Biochemist: The target is the methyltransferase FkbM domain-containing protein from Chryseobacterium, possibly a single domain of it.

Target sequence: MKIDVEGYEAVVILGNKEIILKNRPVIFSEYDRQWISEEGSYTPDDLFNFFNDNKFEIYSRVHNKVIQKSDFPNVFQDNWIIKPINVELN

Starting minibinder: SPNYTDEEVTAIARVYVERAIKEYLETGSEDGIRENVIKLLDIVGPSKQAHKIVFDVAFSYKKEYPEIVFKLQIHINEELKAIRHAQ

In silico complex, binder last:
Amino acid sequence: MKIDVEGYEAVVILGNKEIILKNRPVIFSEYDRQWISEEGSYTPDDLFNFFNDNKFEIYSRVHNKVIQKSDFPNVFQDNWIIKPINVELN
Amino acid sequence: SPNYTDEEVTAIARVYVERAIKEYLETGSEDGIRENVIKLLDIVGPSKQAHKIVFDVAFSYKKEYPEIVFKLQIHINEELKAIRHAQ
Repeated sequence: MKIDVEGYEAVVILGNKEIILKNRPVIFSEYDRQWISEEGSYTPDDLFNFFNDNKFEIYSRVHNKVIQKSDFPNVFQDNWIIKPINVELN
Repeated sequence: SPNYTDEEVTAIARVYVERAIKEYLETGSEDGIRENVIKLLDIVGPSKQAHKIVFDVAFSYKKEYPEIVFKLQIHINEELKAIRHAQ
């Protein structure tokens, strides 16, 4: 049986952009396209684009890879490991 | 469970958010954040409107305590998911 877990990750992340950009943390986030759209504070694109445009990579646990913009339309429910894009300098 | 008005939820949330912030400032431990979040969510109940107010009240402290507010909102989110997962 699949249990739906409806989180507010987009609210937390996009409400705290300044701290995230300052601290550049590794973030473990659940992702659910339908729920983010239904909750309505932000769009799924708002969340993906924030990381993609600010030098983070998103590793998708469902797709077992770092996802690119071309992959994102096919990402629906997932668990993301989000890391600053950095050579070993950080 | 009582149905609190939005104003009542706001007032309750301020009490617990301020306690969470104070305990973190005093101890450096997120245990007090977690404990106050659990109590707050139990009191305000399951409505989506109440939860949005809780996030908004936490955000209202961001200018003074940006790092603590971020931690606080992470804890709010994690405890909400735990409640829903247990159902």

Structural biologist: All structures and effects on binding here are computed estimates, untested by experiment.

Biochemist: The first mutant has Q49→R and K52→R, in the binder's third helix. Q49 has no steady contact, and K52 just grazes target E39. What happens?

Structural biologist: Predicted binding is essentially unchanged, so the starting design remains the current lead. R52 forms a salt bridge with target E39 and a hydrogen bond to S41, while R49 finds no partner. Such bonds may gain little when they compete with water.

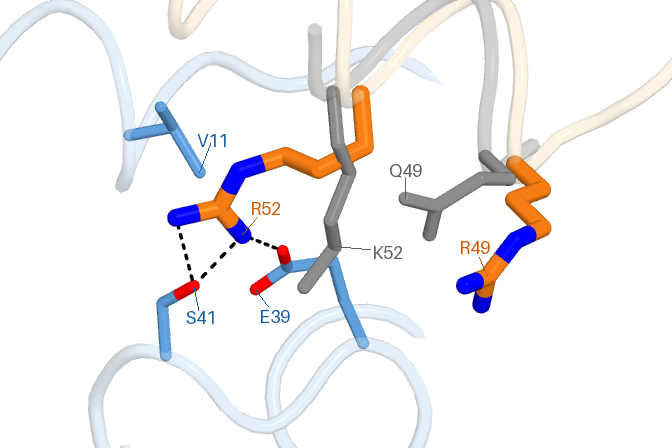
Binder mutations K52→R and Q49→R with target V11, E39 and S41; old side chains are gray, new ones orange and target residues blue. These views use one predicted model apiece and draw its polar contacts as dashes; the description keeps to bonds found in a majority of the models.

Biochemist: What about K52→R with F70→L? F70, in the fourth helix, rests against target V12, N16, I19 and I20.

Structural biologist: That pair is predicted to destabilize the complex greatly. R52 bonds to target E39, but L70 keeps only N16 and I19. Binder F55 also loses its packing on target V12, and binder E67 on I19. Looser hydrophobic packing may contribute, though this doesn't establish that leucine itself is unsuitable.

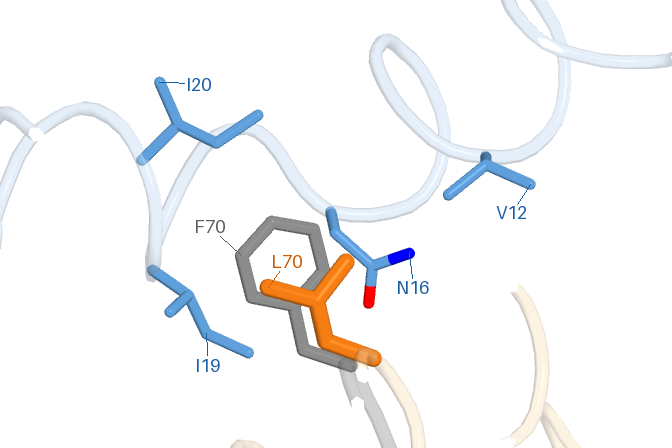
Binder F70→L with target V12, N16, I19 and I20.

Biochemist: Take K62→Y and P66→E. K62, in the third helix, forms a salt bridge with target E18; P66, in the fourth, has no steady contact.

Structural biologist: Predicted binding is sharply reduced, and the mutant has no reliable placement on the target. Removing a positive charge and adding a negative one near target E18 could be unfavorable, but I can't separate the mutations.

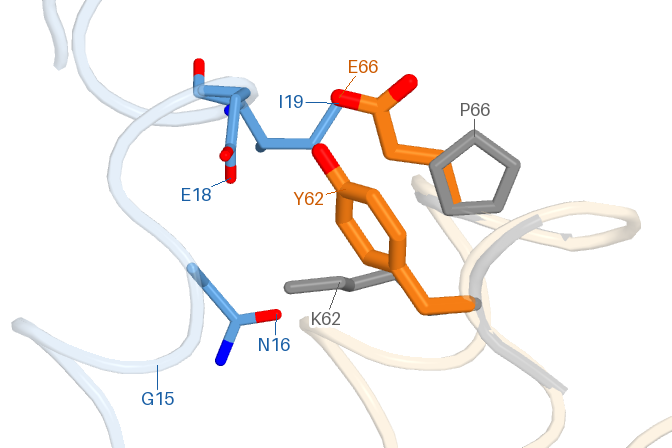
Binder K62→Y and P66→E, overlaid on the current lead's pose, with target G15, N16, E18 and I19.

Biochemist: And F70→N with L80→K? F70 covers the target patch around I19, and L80, further along the fourth helix, leans on target Y8.

Structural biologist: They are predicted to destabilize the complex severely, leaving its arrangement uncertain. Both put polar groups where hydrophobic side chains covered the target, and shedding water from those groups is probably costly.

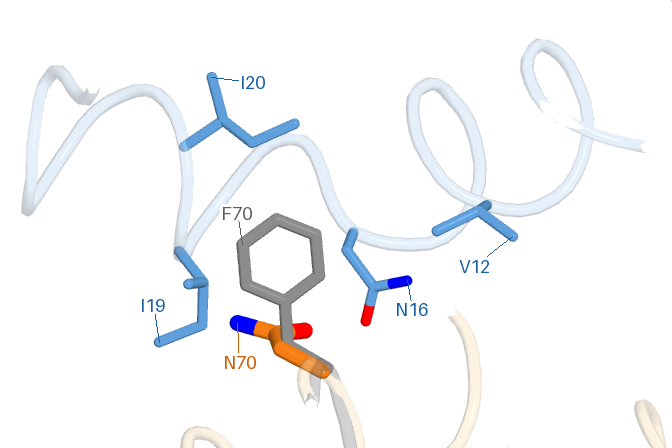
Binder F70→N, overlaid on the current lead's pose, with target V12, N16, I19 and I20.

Biochemist: How do N77→R and K81→Q fare in the fourth helix? N77 hydrogen-bonds to the backbone of target Y8 and touches Y8 and V12. K81 lies against target V5, G7 and E30, with salt bridges to E9 and E30.

Structural biologist: Predicted binding is greatly reduced, and no dependable pose emerges. Arginine may be too bulky for position 77, and glutamine gives up the charge that complemented those glutamates. Either could be responsible.

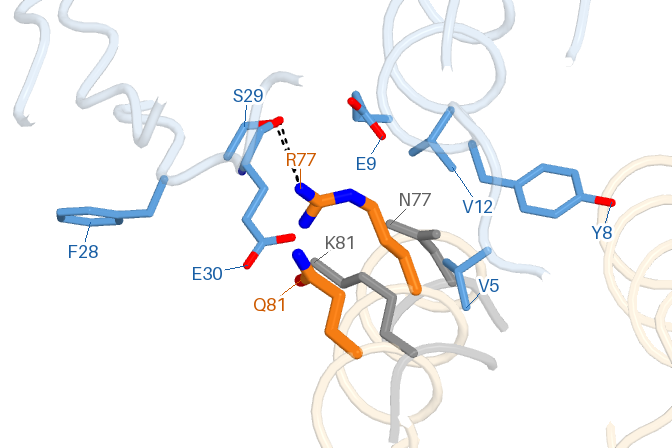
Binder N77→R and K81→Q with target V5, Y8, E9, V12, F28, S29 and E30.

Biochemist: Suppose N77→A, at that site by target Y8 and V12, comes with R84→W. R84, near the fourth helix's end, hydrogen-bonds to the backbone of target E6.

Structural biologist: The predicted result is a large destabilization of the complex. A77 touches target V5 and Y8, and W84 lies against G7, Y8 and W35. Meanwhile, binder K48 loses target W35, and binder F55 and Q73 lose V12. Despite new contacts elsewhere, the bulky tryptophan may shift the binder unfavorably, though it isn't tested alone.

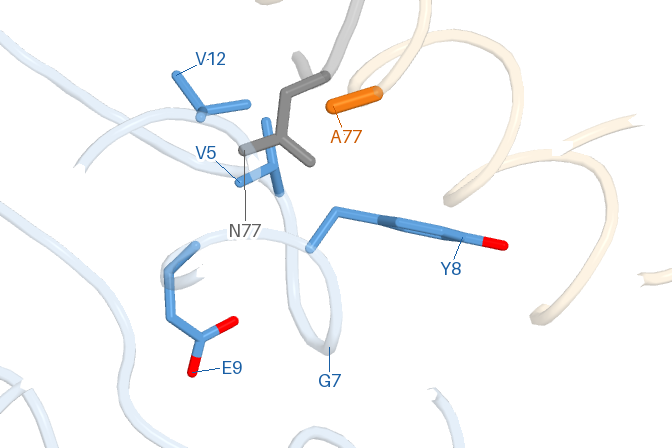
Binder N77→A with target V5, G7, Y8, E9 and V12.

Biochemist: What of K62→E and L80→A, replacing the partners of target E18 and Y8?

Structural biologist: Predicted binding is reduced by a wide margin, with no trustworthy model of the complex. Glutamate would be expected to repel target E18, and alanine offers Y8 little surface to rest on.

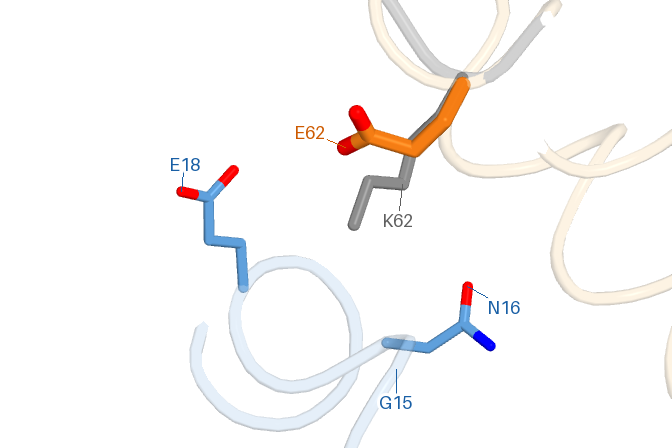
Binder K62→E with target G15, N16 and E18.

Biochemist: Now F70→L joins Q73→T. F70 spans target V12, N16, I19 and I20; Q73, a helical turn away, touches V12 and hydrogen-bonds to N16.

Structural biologist: Predicted binding is improved, and this mutant becomes the current lead. L70 contacts target N16 and I19, and T73 keeps the N16 hydrogen bond. Binder F59 gains target V11, and binder E78 no longer sits close to the like-charged target E9. Shortening both side chains may let the helix settle better. Since F70→L fared badly alongside K52→R, its effect appears to depend on context.

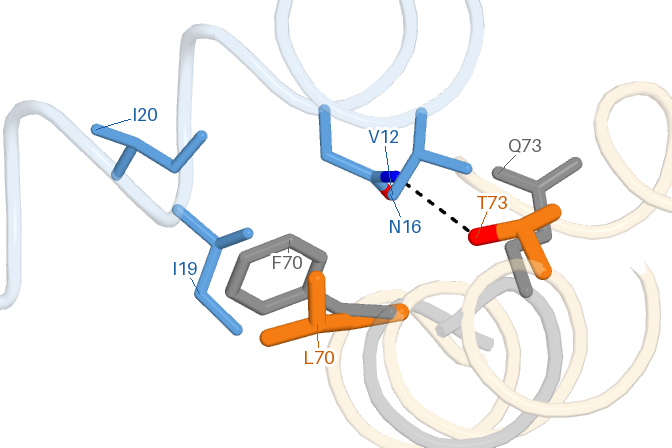
Binder F70→L and Q73→T with target V12, N16, I19 and I20.

Biochemist: On that background, what do N77→L and L80→I do? Both old residues touch target Y8, and N77 also bonds to its backbone and contacts V12.

Structural biologist: They are predicted to destabilize the complex. I80 stays on target Y8, while L77 meets Y8, E9 and V12 without the hydrogen bond. Other contacts appear too, yet don't compensate. Leucine may crowd position 77 or shield the charged E9 from water.

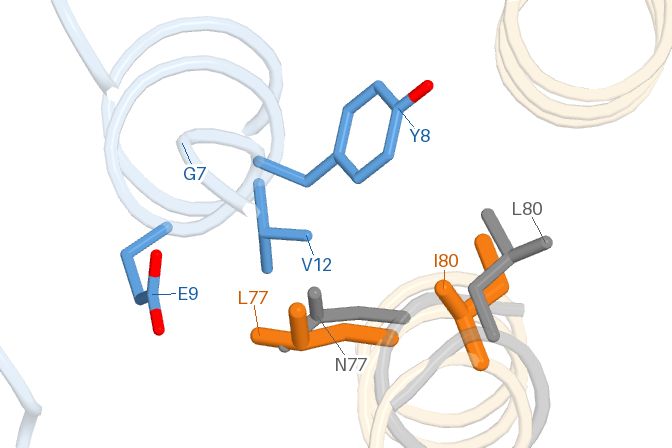
Binder N77→L and L80→I with target G7, Y8, E9 and V12.

Biochemist: How about K52→R with N77→A? In the current lead, K52 only brushes target S41, and N77 still engages Y8 and V12.

Structural biologist: This combination is predicted to stabilize the complex, and both mutations are carried forward. R52 hydrogen-bonds to the backbone of target E39, A77 nestles against V5 and Y8, and binder K81 gains a salt bridge to target E6. The hydrogen bond from N77 thus seems dispensable, and a small residue may allow a closer fit. That also points to tryptophan as the earlier problem, although the backgrounds differ.

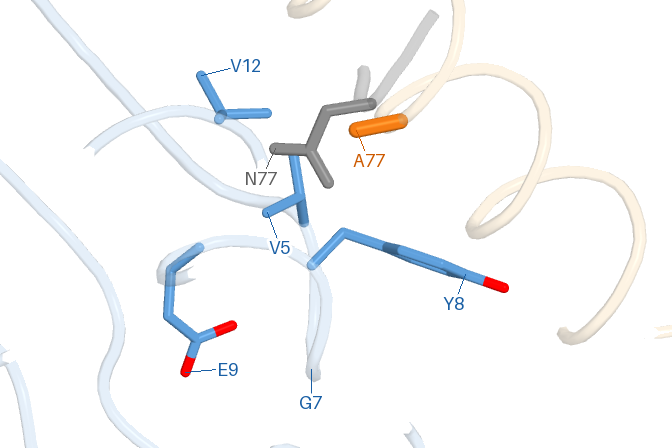
Binder N77→A with target V5, G7, Y8, E9 and V12.

Biochemist: Consider E78→Q and L80→I. E78, in the fourth helix, makes only glancing contact with target D4 and V5, and L80 sits on Y8.

Structural biologist: Predicted binding is improved, making this the current lead. Q78 skims target D4 and E6, I80 keeps Y8, and binder P66 gains target I19, though some contacts go, including the bridge from binder K81 to target E6. Removing a negative charge beside an acidic patch plausibly helps, but isoleucine may share the credit.

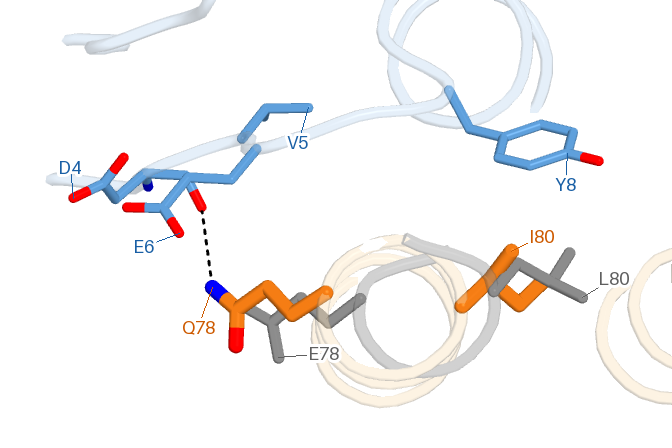
Binder E78→Q and L80→I with target D4, V5, E6 and Y8.

Biochemist: What follows from P66→M and K81→L? P66 now touches target I19, and K81 lies against E6 while forming a salt bridge with E30.

Structural biologist: Predicted binding is strongly reduced. M66 reaches target E18 and I19, and L81 contacts V5 and E6, but the salt bridge disappears. Binder L70 and I74 also lose target I3. Leucine probably suits that acidic site poorly, and replacing proline could alter the start of the fourth helix.

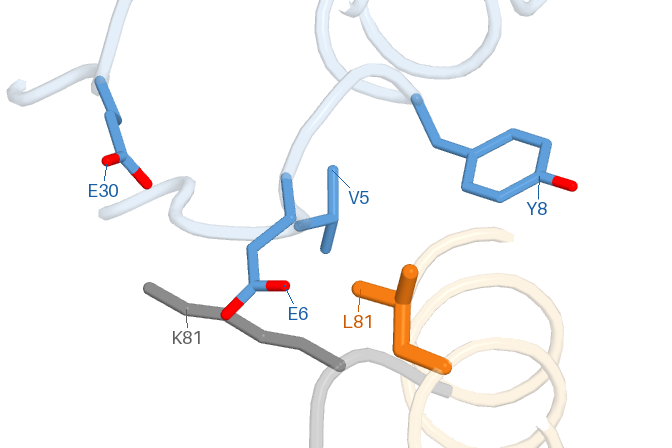
Binder K81→L with target V5, E6, Y8 and E30.

Biochemist: And I74→A with Q78→N? I74, in the fourth helix, rests on I3 in a target strand, while Q78 grazes target D4 and E6.

Structural biologist: The mutant is predicted to destabilize the complex. N78 hydrogen-bonds to the backbones of target D4 and E6, but A74 scarcely reaches I3, and binder R52 loses its bond to target E39. Lost hydrophobic packing may outweigh the gains, and asparagine is also a poorer helix former than glutamine.

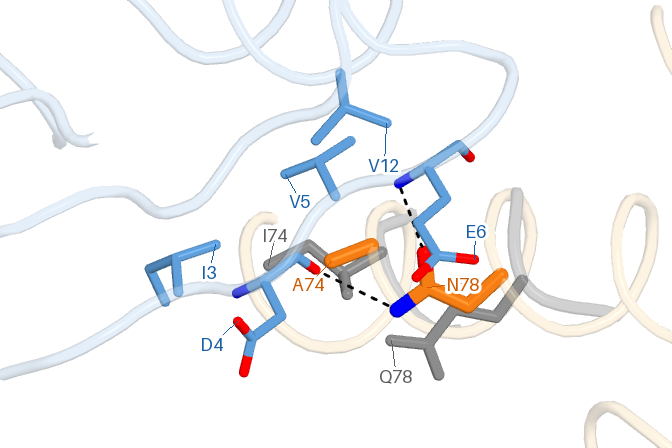
Binder I74→A and Q78→N with target I3, D4, V5, E6 and V12.

Biochemist: Take R34→K and F59→L. R34, in the second helix, has no steady target contact; F59, in the third, covers target V11 and G15.

Structural biologist: Predicted binding is about the same, so the current lead stays. K34 likewise has no partner, and L59 keeps target G15 but loses V11. The aromatic ring appears unnecessary here.

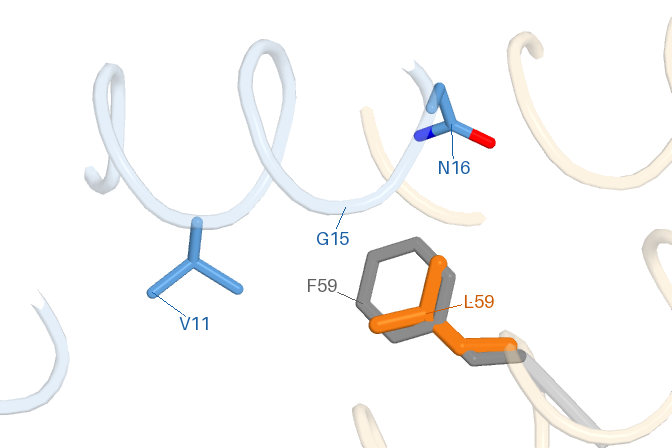
Binder F59→L with target V11, G15 and N16.

Biochemist: What about L70→V with Q78→N? L70 contacts target I3, N16 and I19, and Q78 lies lightly against D4 and E6.

Structural biologist: Here predicted binding is reduced. V70 keeps the same partners and N78 bonds to the backbone of target E6, while binder P66 loses target I19. Valine may fill the site less well, but Q78→N is common to this mutant and the one with I74→A, so asparagine is also suspect.

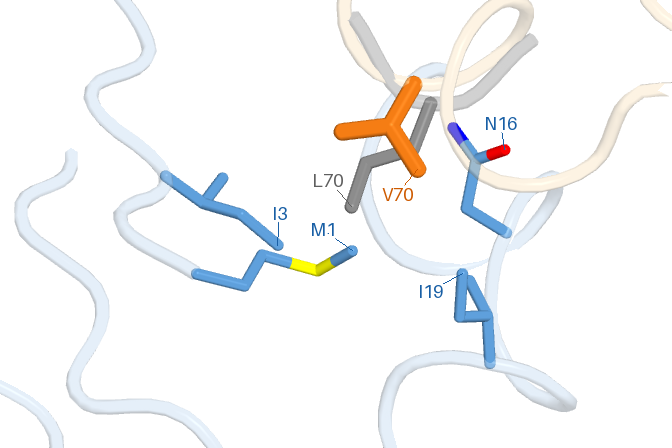
Binder L70→V with target M1, I3, N16 and I19.

Biochemist: Suppose F59→L accompanies K81→H. F59 touches target V11 and G15, and K81 touches E6 and pairs with E30.

Structural biologist: Predicted binding is effectively unchanged, and neither mutation is kept. L59 again holds only target G15. H81 stays against E6 and hydrogen-bonds to E30, suggesting that a suitably placed donor can stand in for the salt bridge.

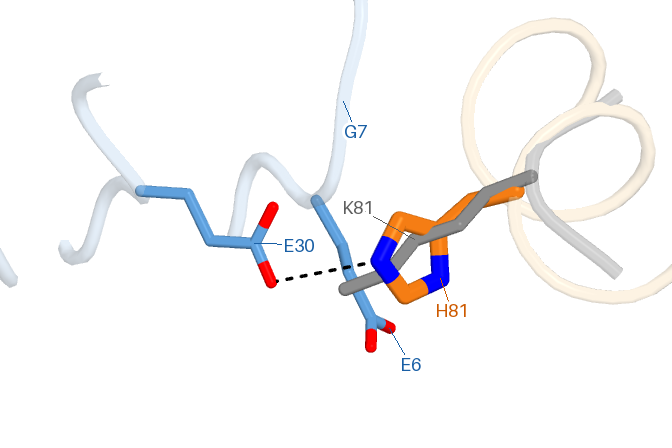
Binder K81→H with target E6, G7 and E30.

Biochemist: And F59→L, at that same site by target V11 and G15, with R84→Q? R84 now lies against target W35.

Structural biologist: There is no appreciable change in predicted binding, so the current lead stands. L59 retains target G15, and Q84 has no steady partner. The W35 contact probably contributes little.

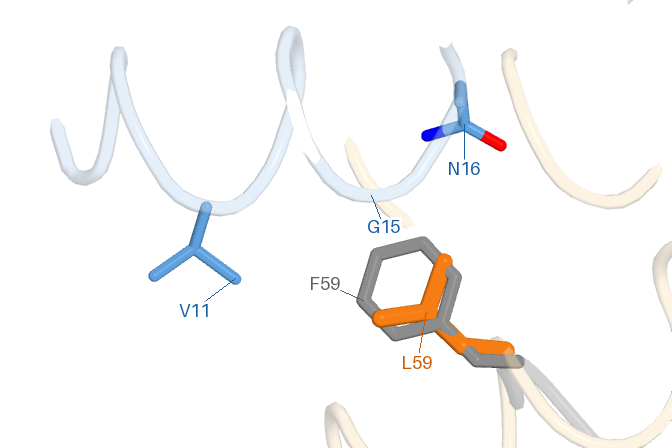
Binder F59→L with target V11, G15 and N16.

Biochemist: Which design comes out best overall?

Structural biologist: The one carrying K52→R, F70→L, Q73→T, N77→A, E78→Q and L80→I. Its predicted binding is greatly improved over the start, and its interface is modeled with confidence.

Final sequence: SPNYTDEEVTAIARVYVERAIKEYLETGSEDGIRENVIKLLDIVGPSKQAHRIVFDVAFSYKKEYPEIVLKLTIHIAQEIKAIRHAQ

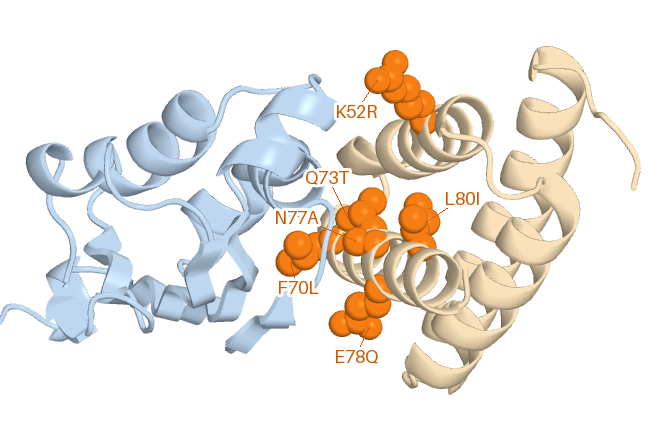
The whole final complex, with the target pale blue, the binder pale orange and side chains that differ from the start as orange spheres.

Biochemist: So what does this target want from a binder?

Structural biologist: The predictions favor hydrophobic packing from the binder's third and fourth helices: F55 on target Y8 and V11, phenylalanine or leucine at 59 on G15, L70 on I3, N16 and I19, I74 on I3, and isoleucine or leucine at 80 on Y8. Binder P66 and E67 add contact with target I19.

Around that core, they favor T73 bonding to target N16, a small residue at 77, neutral glutamine at 78, and lysine or histidine at 81 facing target E30. Binder R52 and K62 bond to the backbones of target E39 and G15, respectively.

They disfavor polar residues at 70, lysine or alanine at 80, bulk at 77, tryptophan at 84, leucine or glutamine at 81, asparagine at 78, trimming I74 or L70, and replacing K62 or P66. Because the mutations come in pairs, each individual preference is an inference, and extra contacts alone are no assurance of better predicted binding.